A methionine on one helix of the MCpol domain-containing protein from Streptomyces sat at the centre of this site, ringed by arginines and flanked by a strand whose backbone was open to pairing. That protein was the target for a 92-residue minibinder.

Target sequence (possibly one domain of the protein): MPFAIIDGDDIGNKVESFILANDVANFIESSRRINFELEGLATRMKELPGVSLVHAGGDSLLIEMEDEAVGLVVEVVNMEQKPGSLTFSAGIGSTLRRSFMALRMAKSSGKCRVVRFEEERE

Starting design: SLKDYEILAKAVDTGLGPEAQQKLYNLILKALRSNRFIVYGDKTEEEVAKAFLAYLVQSFIEINENKNKDPEKSSKIREIVLSILEILEGLD

Computed backbone of the complex, before any changes:
């Protein structure tokens, strides 16, 4: 059963700018919006057949899915990629380490995308 | 291979010279071209490999720059890089 690690893009940078400006109100509002978008994404993932939510953190989700559900998960992540809002990168693999490496590749290749690490055949 | 892993892992401490960078690039590109990694997007395999190599090169630099200033940060980046090298070499 593959895993997906789904991570919000540039969350630290967005929040940090409000901290440096001593802007408590926008820090709070930004944090609430990030949580709201992650909760919405988690809800959409749980609705997919063959997908289980393993963990939801402050800026990321860990899901487990059947092989047949990988395409649906990719579609849901891509639907959340709206210009001017929070975007997500995801790494998919058969282990957490592989999913993490795939996530690093997604982040380094421009963010806002999914990378899947496949096992070598045979 | 274990031998290739050991060469690249040693480069974490000694610096990623041109030969090691080329080896690492070829390893990443081979993984992409053999569909060990599927990138859902419009970037070419070469563009993805160059970007991932640049990330790893920067990680090597950060390991060394933080050795004295923030040893815990340096050590964590080192663990991540070595884990990535293991996966790329099929040692996981």
């Amino acid at each position: 059963m593959p895993f997906a690690i789904i991570d919000g893009d540039d969350i630290g940078n967005k929040v940090e700018s409000f901290i440096l400006a001593n802007d408590v109100a926008n820090f709070i509002e930004s944090s609430r919006r990030i949580n709201f978008e992650l909760e919405g994404l988690a809800t959409r993932m749980k609705e997919l057949p063959g997908v289980s939510l393993v963990h939801a953190g402050g800026d990321s989700l860990l899901i487990e899915m059947e092989d047949e559900a990988v395409g649906l998960v990719v579609e849901v992540v891509n639907m959340e990629q709206k210009p001017g809002s929070l975007t997500f990168s995801a790494g998919i693999g058969s282990t957490l380490r592989r999913s993490f490496m795939a996530l690093r590749m997604a982040k380094s290749s421009g963010k806002c995308r999914v990378v899947r690490f496949e096992e070598e055949r045979e | 291979s274990l031998k290739d892993y050991e060469i690249l892992a040693k480069a974490v401490d000694t610096g990623l010279g041109p030969e090691a960078q080329q080896k690492l690039y070829n390893l990443i590109l081979k993984a992409l071209r053999s569909n060990r990694f599927i990138v859902y997007g419009d970037k070419t395999e070469e563009e993805v490999a160059k970007a991932f190599l640049a990330y790893l090169v920067q990680s090597f630099i950060e390991i060394n720059e933080n050795k004295n200033k923030d040893p815990e940060k340096s050590s964590k980046i080192r663990e991540i890089v070595l884990s990535i090298l293991e996966i790329l070499e099929g040692l996981d």

The starting binder paired its strand with the target's, while Phe37, Phe52, Ile84, Ile87 and Leu88 surrounded that methionine, target Met101. Residues numbered above 92 belong to the target, and the rest to the binder unless stated otherwise. Structures and outcomes alike were computed rather than measured, reflecting how a structure prediction model judged each interface. Each step began from the best design so far, called the working design.

The first step, Q22K+I28A, gave a far poorer predicted binder. Both positions lay in helix 2, where Gln22 had no lasting target contact and Ile28 only grazed target Met105, yet the variant could not be placed reliably. The contacts did not explain this, although trimming isoleucine to alanine may have loosened the binder's own core.

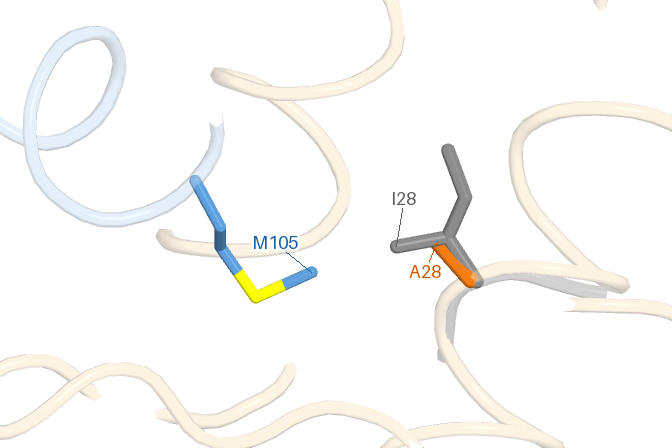
I28A beside target Met105, overlaid on the earlier pose, with the old side chain gray, the new one orange and the target blue. These views use one predicted model apiece and draw its polar contacts as dashes; only those that persist from model to model count as bonds in the text.

I87M+L88H, in helix 4, scored below the starting design. Met87 kept the isoleucine's contacts with target Met101 and Phe117 but lost Arg97, and His88 gave up the leucine's contact with Met101. Phe37 and Phe52 also came away from Met101, suggesting that the pair disturbed the whole hydrophobic cluster around it.

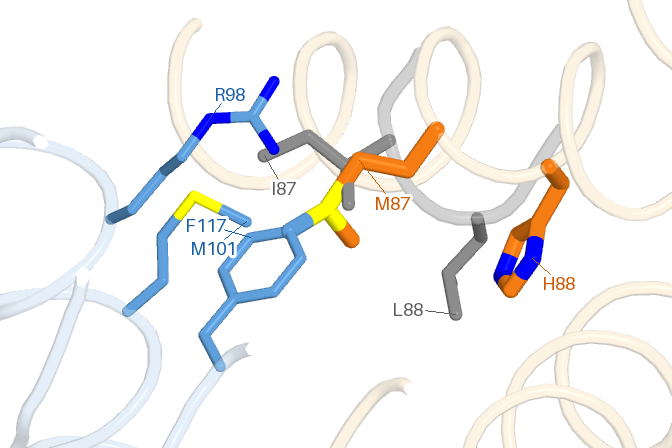
I87M+L88H in the new pose, with target Arg98, Met101 and Phe117.

F37W+F52D was predicted to bind far worse. Phe37 on the strand and Phe52 in helix 3 had both covered target Met101 and Met105, and no convincing binding position remained. A carboxylate is costly to bury against methionines, and tryptophan may have been too bulky, so either could have been responsible.

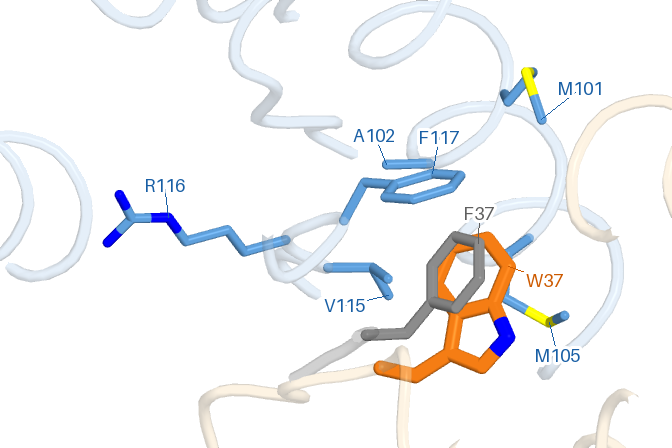
F37W among target Met101, Met105, Val115 and Phe117.

Together, L32A+R36I+K43E+I87V were expected to hurt greatly, and left the binder's placement uncertain. They removed the salt bridge from strand residue Arg36 to target Glu120 and reversed the charge of loop residue Lys43, which had rested on Arg113. They also shortened Leu32, at the edge of Met105, and Ile87, against Arg97, Met101 and Phe117. No single cause could be separated out.

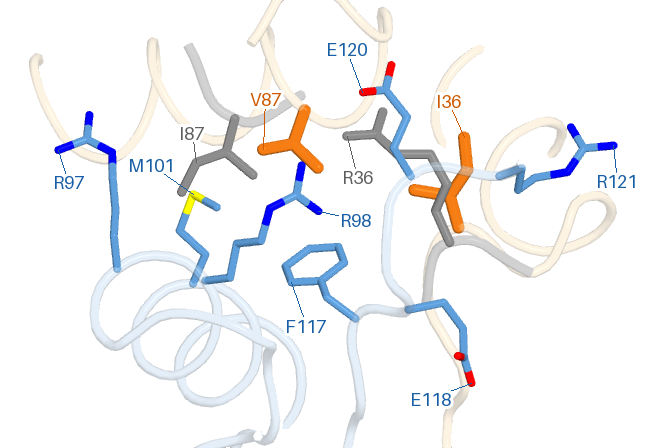
R36I+I87V near target Arg97, Met101, Phe117 and Glu120.

With F37R+V39L+L88N, the design became a poorer predicted binder. Phe37 had lain against target Met101, Met105, Val115 and Phe117, whereas Arg37 merely brushed Arg116. Asn88 lost the contact with Met101, while Leu39 met Val115 as the valine had. New contacts elsewhere, including a hydrogen bond from Asn35 to target Arg98, apparently did not repay the lost hydrophobic cover.

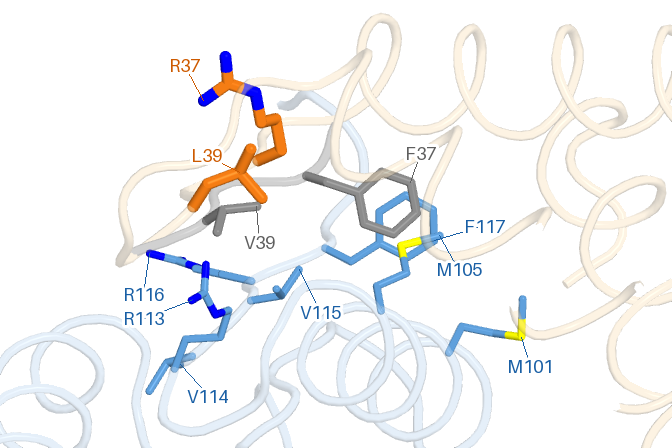
F37R+V39L with target Met101, Met105 and the strand from Arg113 to Phe117.

I38M+I87Q scored far below the starting design, with no dependable model of the complex. Ile38 had paired with target Arg116 through its backbone, which methionine could in principle also do. That made the polar Gln87, replacing an isoleucine against Met101 and Phe117, the likelier cause, though it was not tested alone.

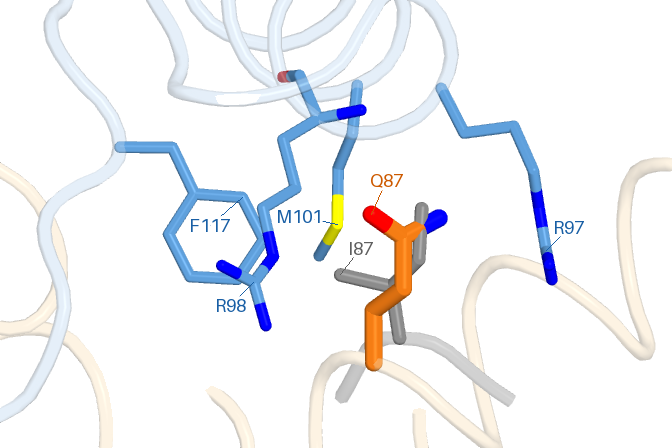
I87Q facing target Arg97, Arg98, Met101 and Phe117.

R36N+I38K+I80M was predicted to bind better and became the working design. On the strand, Asn36 hydrogen-bonded to target Glu118 but lacked the arginine's Glu120 salt bridge and Phe117 contact. Lys38 kept the backbone pairing with Arg116, and Met80 in helix 4 leaned on Phe100 as the isoleucine had. Elsewhere, Leu32 settled onto Met105 and Asn35 onto Phe117, while Phe37 left Met101 and Val48 left Met105 and Ser109. This mixed exchange pointed to no one change as the source of the gain.

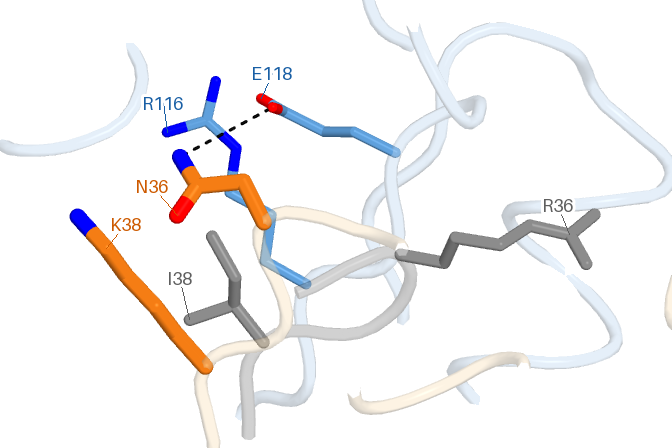
R36N+I38K in the new pose, beside target Arg116 and Glu118.

The step I28Y+A51Q+F52M produced a much poorer predicted binder than the new working design. Tyr28 reached target Met105, and Gln51 in helix 3 swapped the alanine's contact with Ser108 for a hydrogen bond to Arg113. Met52, however, kept only Met105, losing Met101 and Arg104. The binder shifted and Tyr55 also left Arg104, perhaps because two larger side chains pushed on an interface deprived of its central ring.

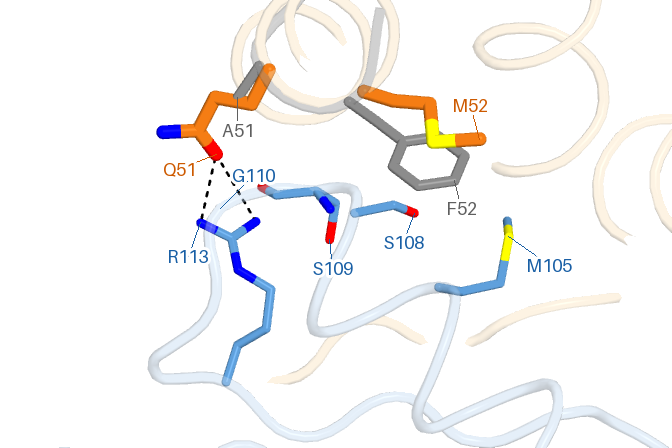
F52M+A51Q in the new pose, with target Met105, Ser108, Ser109 and Arg113.

S34K+E45I+I84S was expected to hurt badly. Ser34 at the end of helix 2 had skimmed target Glu120, but neither Lys34 nor Ile45 in helix 3 held a target contact. Ser84 still touched Met101, yet the binder moved, carrying Phe37 from Val115 toward Glu118 and Glu119. A small, neutral serine may have given helix 4 too little hold.

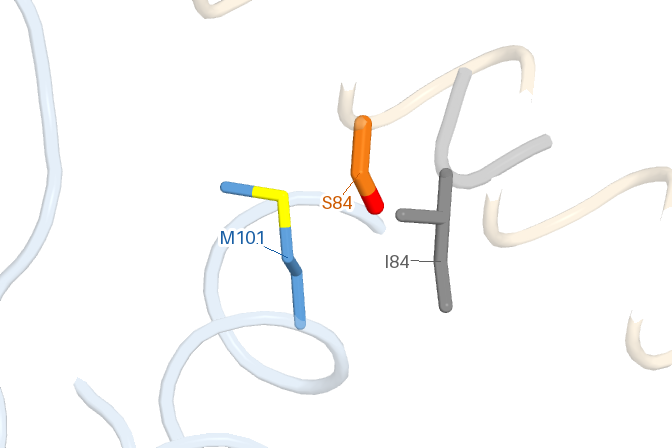
I84S next to target Met101.

S34K+V39N scored far above the working design, and both changes were carried forward. Here Lys34 formed a salt bridge with target Glu120 and a backbone hydrogen bond with Arg121. Its neighbour Asn35 gained hydrogen bonds to Arg98 and Arg121 and a contact with Glu120. Asn39 only grazed Arg113 through Val115, where valine had sat against Val115. The added grip on the target's acidic tail was a plausible reason, but Lys34 had made no such contacts in the previous step, so its effect seemed to depend on the accompanying changes.

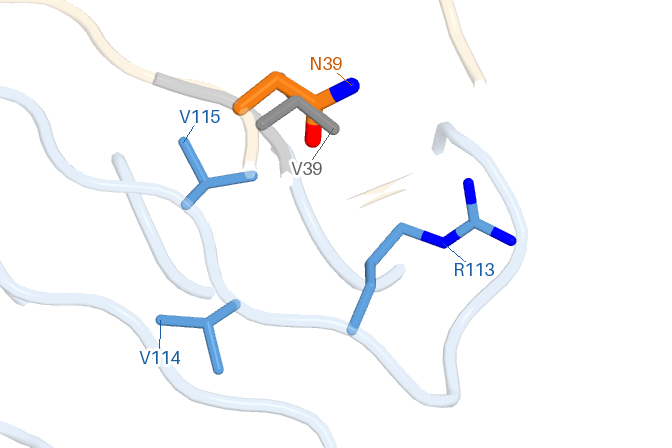
V39N alongside target Arg113, Val114 and Val115.

The variant N35E+F52Q+I87F was predicted to bind much worse and could not be positioned with confidence. Loop residue Asn35 had bonded to target Arg98 while lying against Glu119 and Glu120, where a glutamate would risk repulsion. Gln52 removed the ring covering Met101 and Met105, and Phe87 may have crowded the space between Met101 and Phe117.

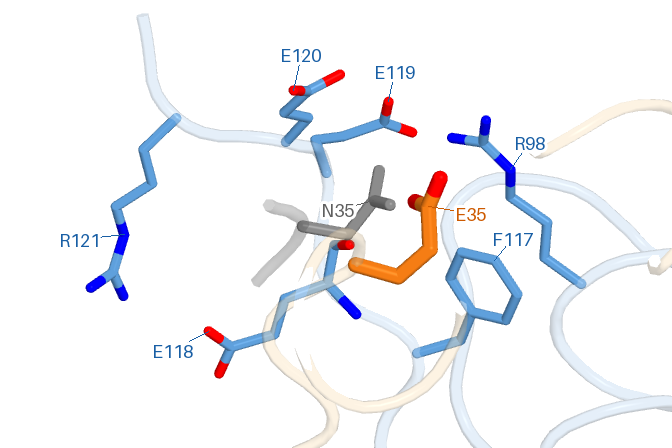
N35E between target Arg98 and the stretch from Phe117 to Arg121.

P18S+P71E+I77L+I84D was expected to help, and all four changes entered the working design. Position 18 in helix 2 and positions 71 and 77 in helix 4 had no stable target contact before or after. Asp84 kept the isoleucine's contact with target Met101 and added a salt bridge to Arg104. Met80 also reached Arg104, although Lys34 lost its bonds to Glu120 and Arg121. An acid at the rim of the hydrophobic patch, pairing with arginine as serine could not, probably contributed, but indirect effects of the other three changes could not be excluded.

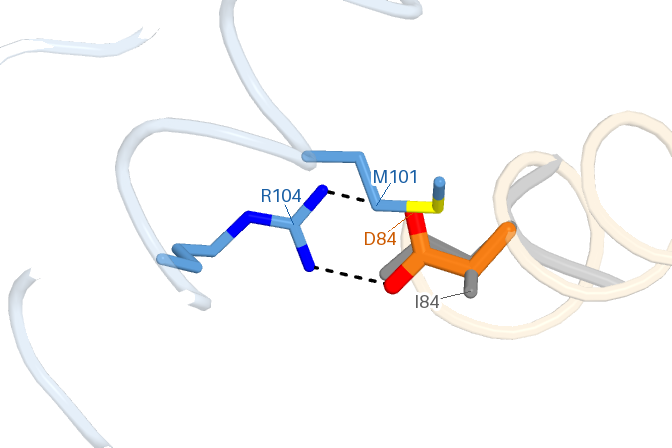
I84D with target Met101 and Arg104.

F52H+D84F+E86D+I87L scored far below the working design and yielded no trustworthy pose. Phe84 could not form the salt bridge with target Arg104, and Asp86 shortened the acid that had reached Arg97. His52 and Leu87 altered the polarity and shape of the cover over Met101, so several losses may have added up.

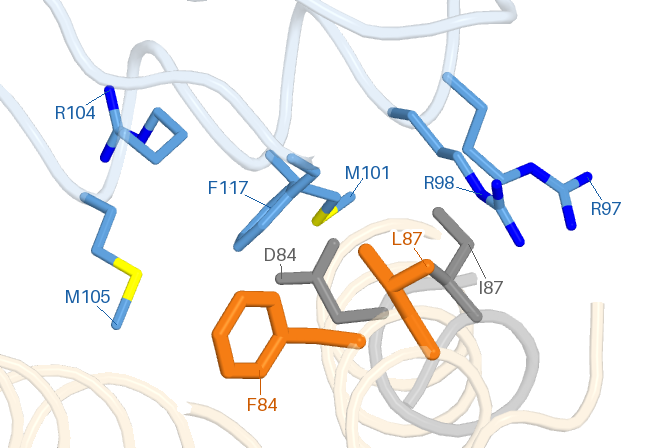
I87L+D84F among target Arg97, Met101, Arg104 and Phe117.

K43G+M80I made a far poorer predicted binder. Gly43 lost the lysine's contact with target Ser109. Met80 had spanned Phe100 and Arg104, whereas the restored isoleucine scarcely reached Arg104, and Tyr55 lost that arginine too. Despite some new backbone bonds elsewhere, the design seemed to miss methionine's reach, or to suffer from a more flexible loop.

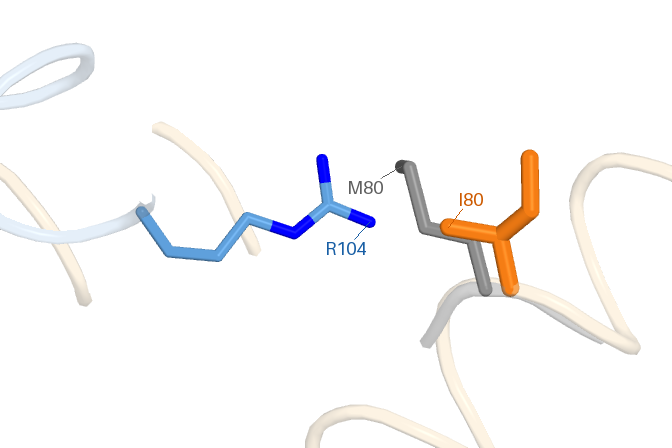
M80I in the new pose, beside target Arg104.

K38V+D42N scored about level with the working design and was not kept. Val38 preserved the backbone bond to target Arg116 and added side-chain contact with it, while loop residue Asn42 replaced the aspartate's salt bridge to Arg113 with a hydrogen bond. Both positions appeared tolerant, unless opposing effects cancelled.

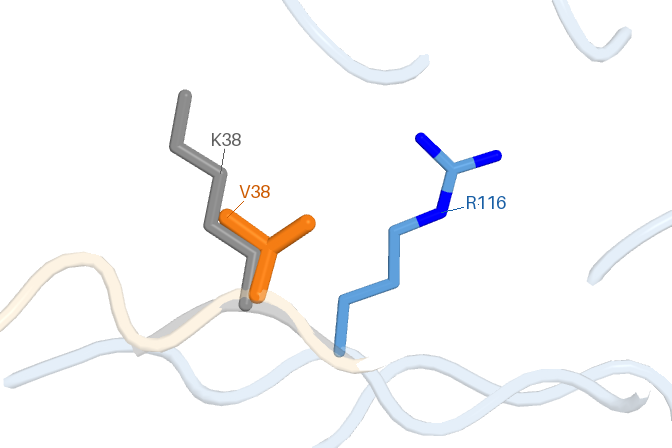
K38V against target Arg116.

For Q21A+M80E, the prediction was far worse binding, with no reliable placement. Gln21 in helix 2 had made no regular target contact, so suspicion fell on Glu80. Although target Arg104 was close, a charged group was probably a poor substitute for methionine against the ring of Phe100.

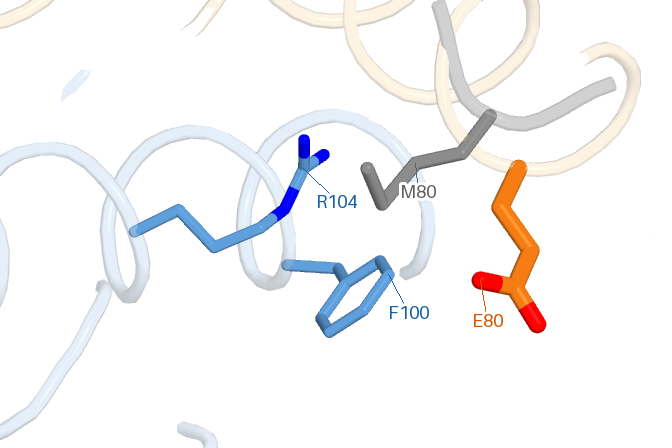
M80E overlaid on the earlier pose, with target Phe100 and Arg104.

N36S+M80E+L88E was expected to hurt severely, and the arrangement of the complex became uncertain. Serine shortened a side chain that had engaged target Glu118, while glutamates replaced the nonpolar partners of Phe100 and Met101. The result fitted a penalty for charge at positions 80 and 88, without isolating either.

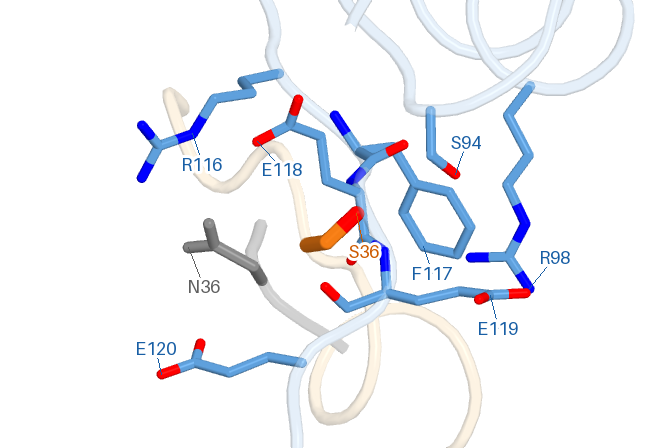
N36S overlaid on the earlier pose, near target Arg98 and Arg116 through Glu120.

N35Y+F52T was predicted to bind far worse. Tyr35 retained the asparagine's hydrogen bond to target Arg98 and its contact with Phe117, but Ala31 and Leu32 came off Phe117, and Asn36 lost its backbone pairing with Glu118. Thr52 only brushed the two methionines that phenylalanine had covered. A gap at position 52, crowding at position 35, or both could have been responsible.

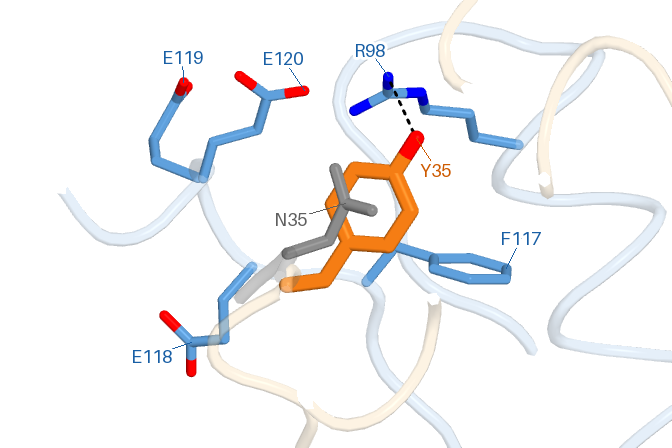
N35Y with target Arg98 and Phe117 through Glu120.

The best design overall came from the twelfth step and was a far better predicted binder than the start, with a confidently modelled interface. It carried P18S+S34K+R36N+I38K+V39N+P71E+I77L+I80M+I84D.

Final design: SLKDYEILAKAVDTGLGSEAQQKLYNLILKALRKNNFKNYGDKTEEEVAKAFLAYLVQSFIEINENKNKDEEKSSKLREMVLSDLEILEGLD

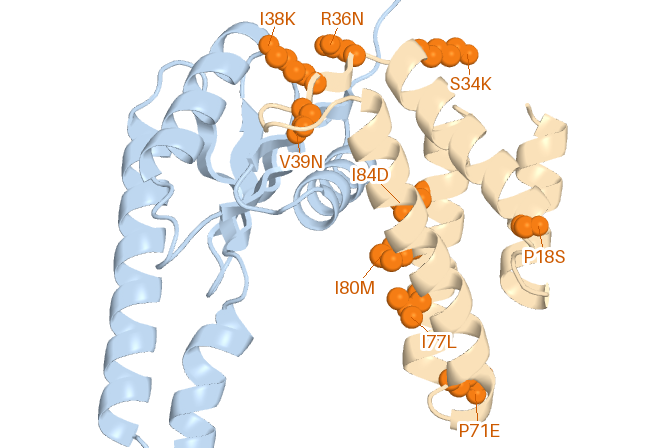
The final complex, with the target pale blue, the binder pale orange and the side chains that differ from the start as orange spheres.

The predictions favored a close hydrophobic cover over target Met101, Met105 and Phe117, supplied by binder Leu32, Phe37, Phe52, Ile87 and Leu88. Every variant that replaced one of these scored lower, although always in company with other changes. Beside this patch, they favored a long nonpolar side chain at position 80, lying across Phe100 and Arg104. Tyr55 on Arg104 and Ser108, and Tyr40 on target Val74 and Val114, added aromatic contacts but were never varied.

Along the target's strand, the favored design paired its backbone at positions 36, 38 and 40 with Glu118, Arg116 and Val114, and isoleucine, lysine and valine all sustained the bond at 38. Small amides at 35 and 36 hydrogen-bonded to Arg98 and Glu118. Lys34 with Asn39 brought the largest predicted gain, though the lysine's salt bridge did not persist. Around the rim, Asp42, Asp84, Glu86 and Asp92 met Arg113, Arg104, Arg97 and Arg98, respectively.

The predictions argued against giving up the phenyl rings at 37 and 52, reshaping Ile87, or putting polar groups at 80 and 88. They favored acids where these could reach the target's arginines while leaving the central methionines covered.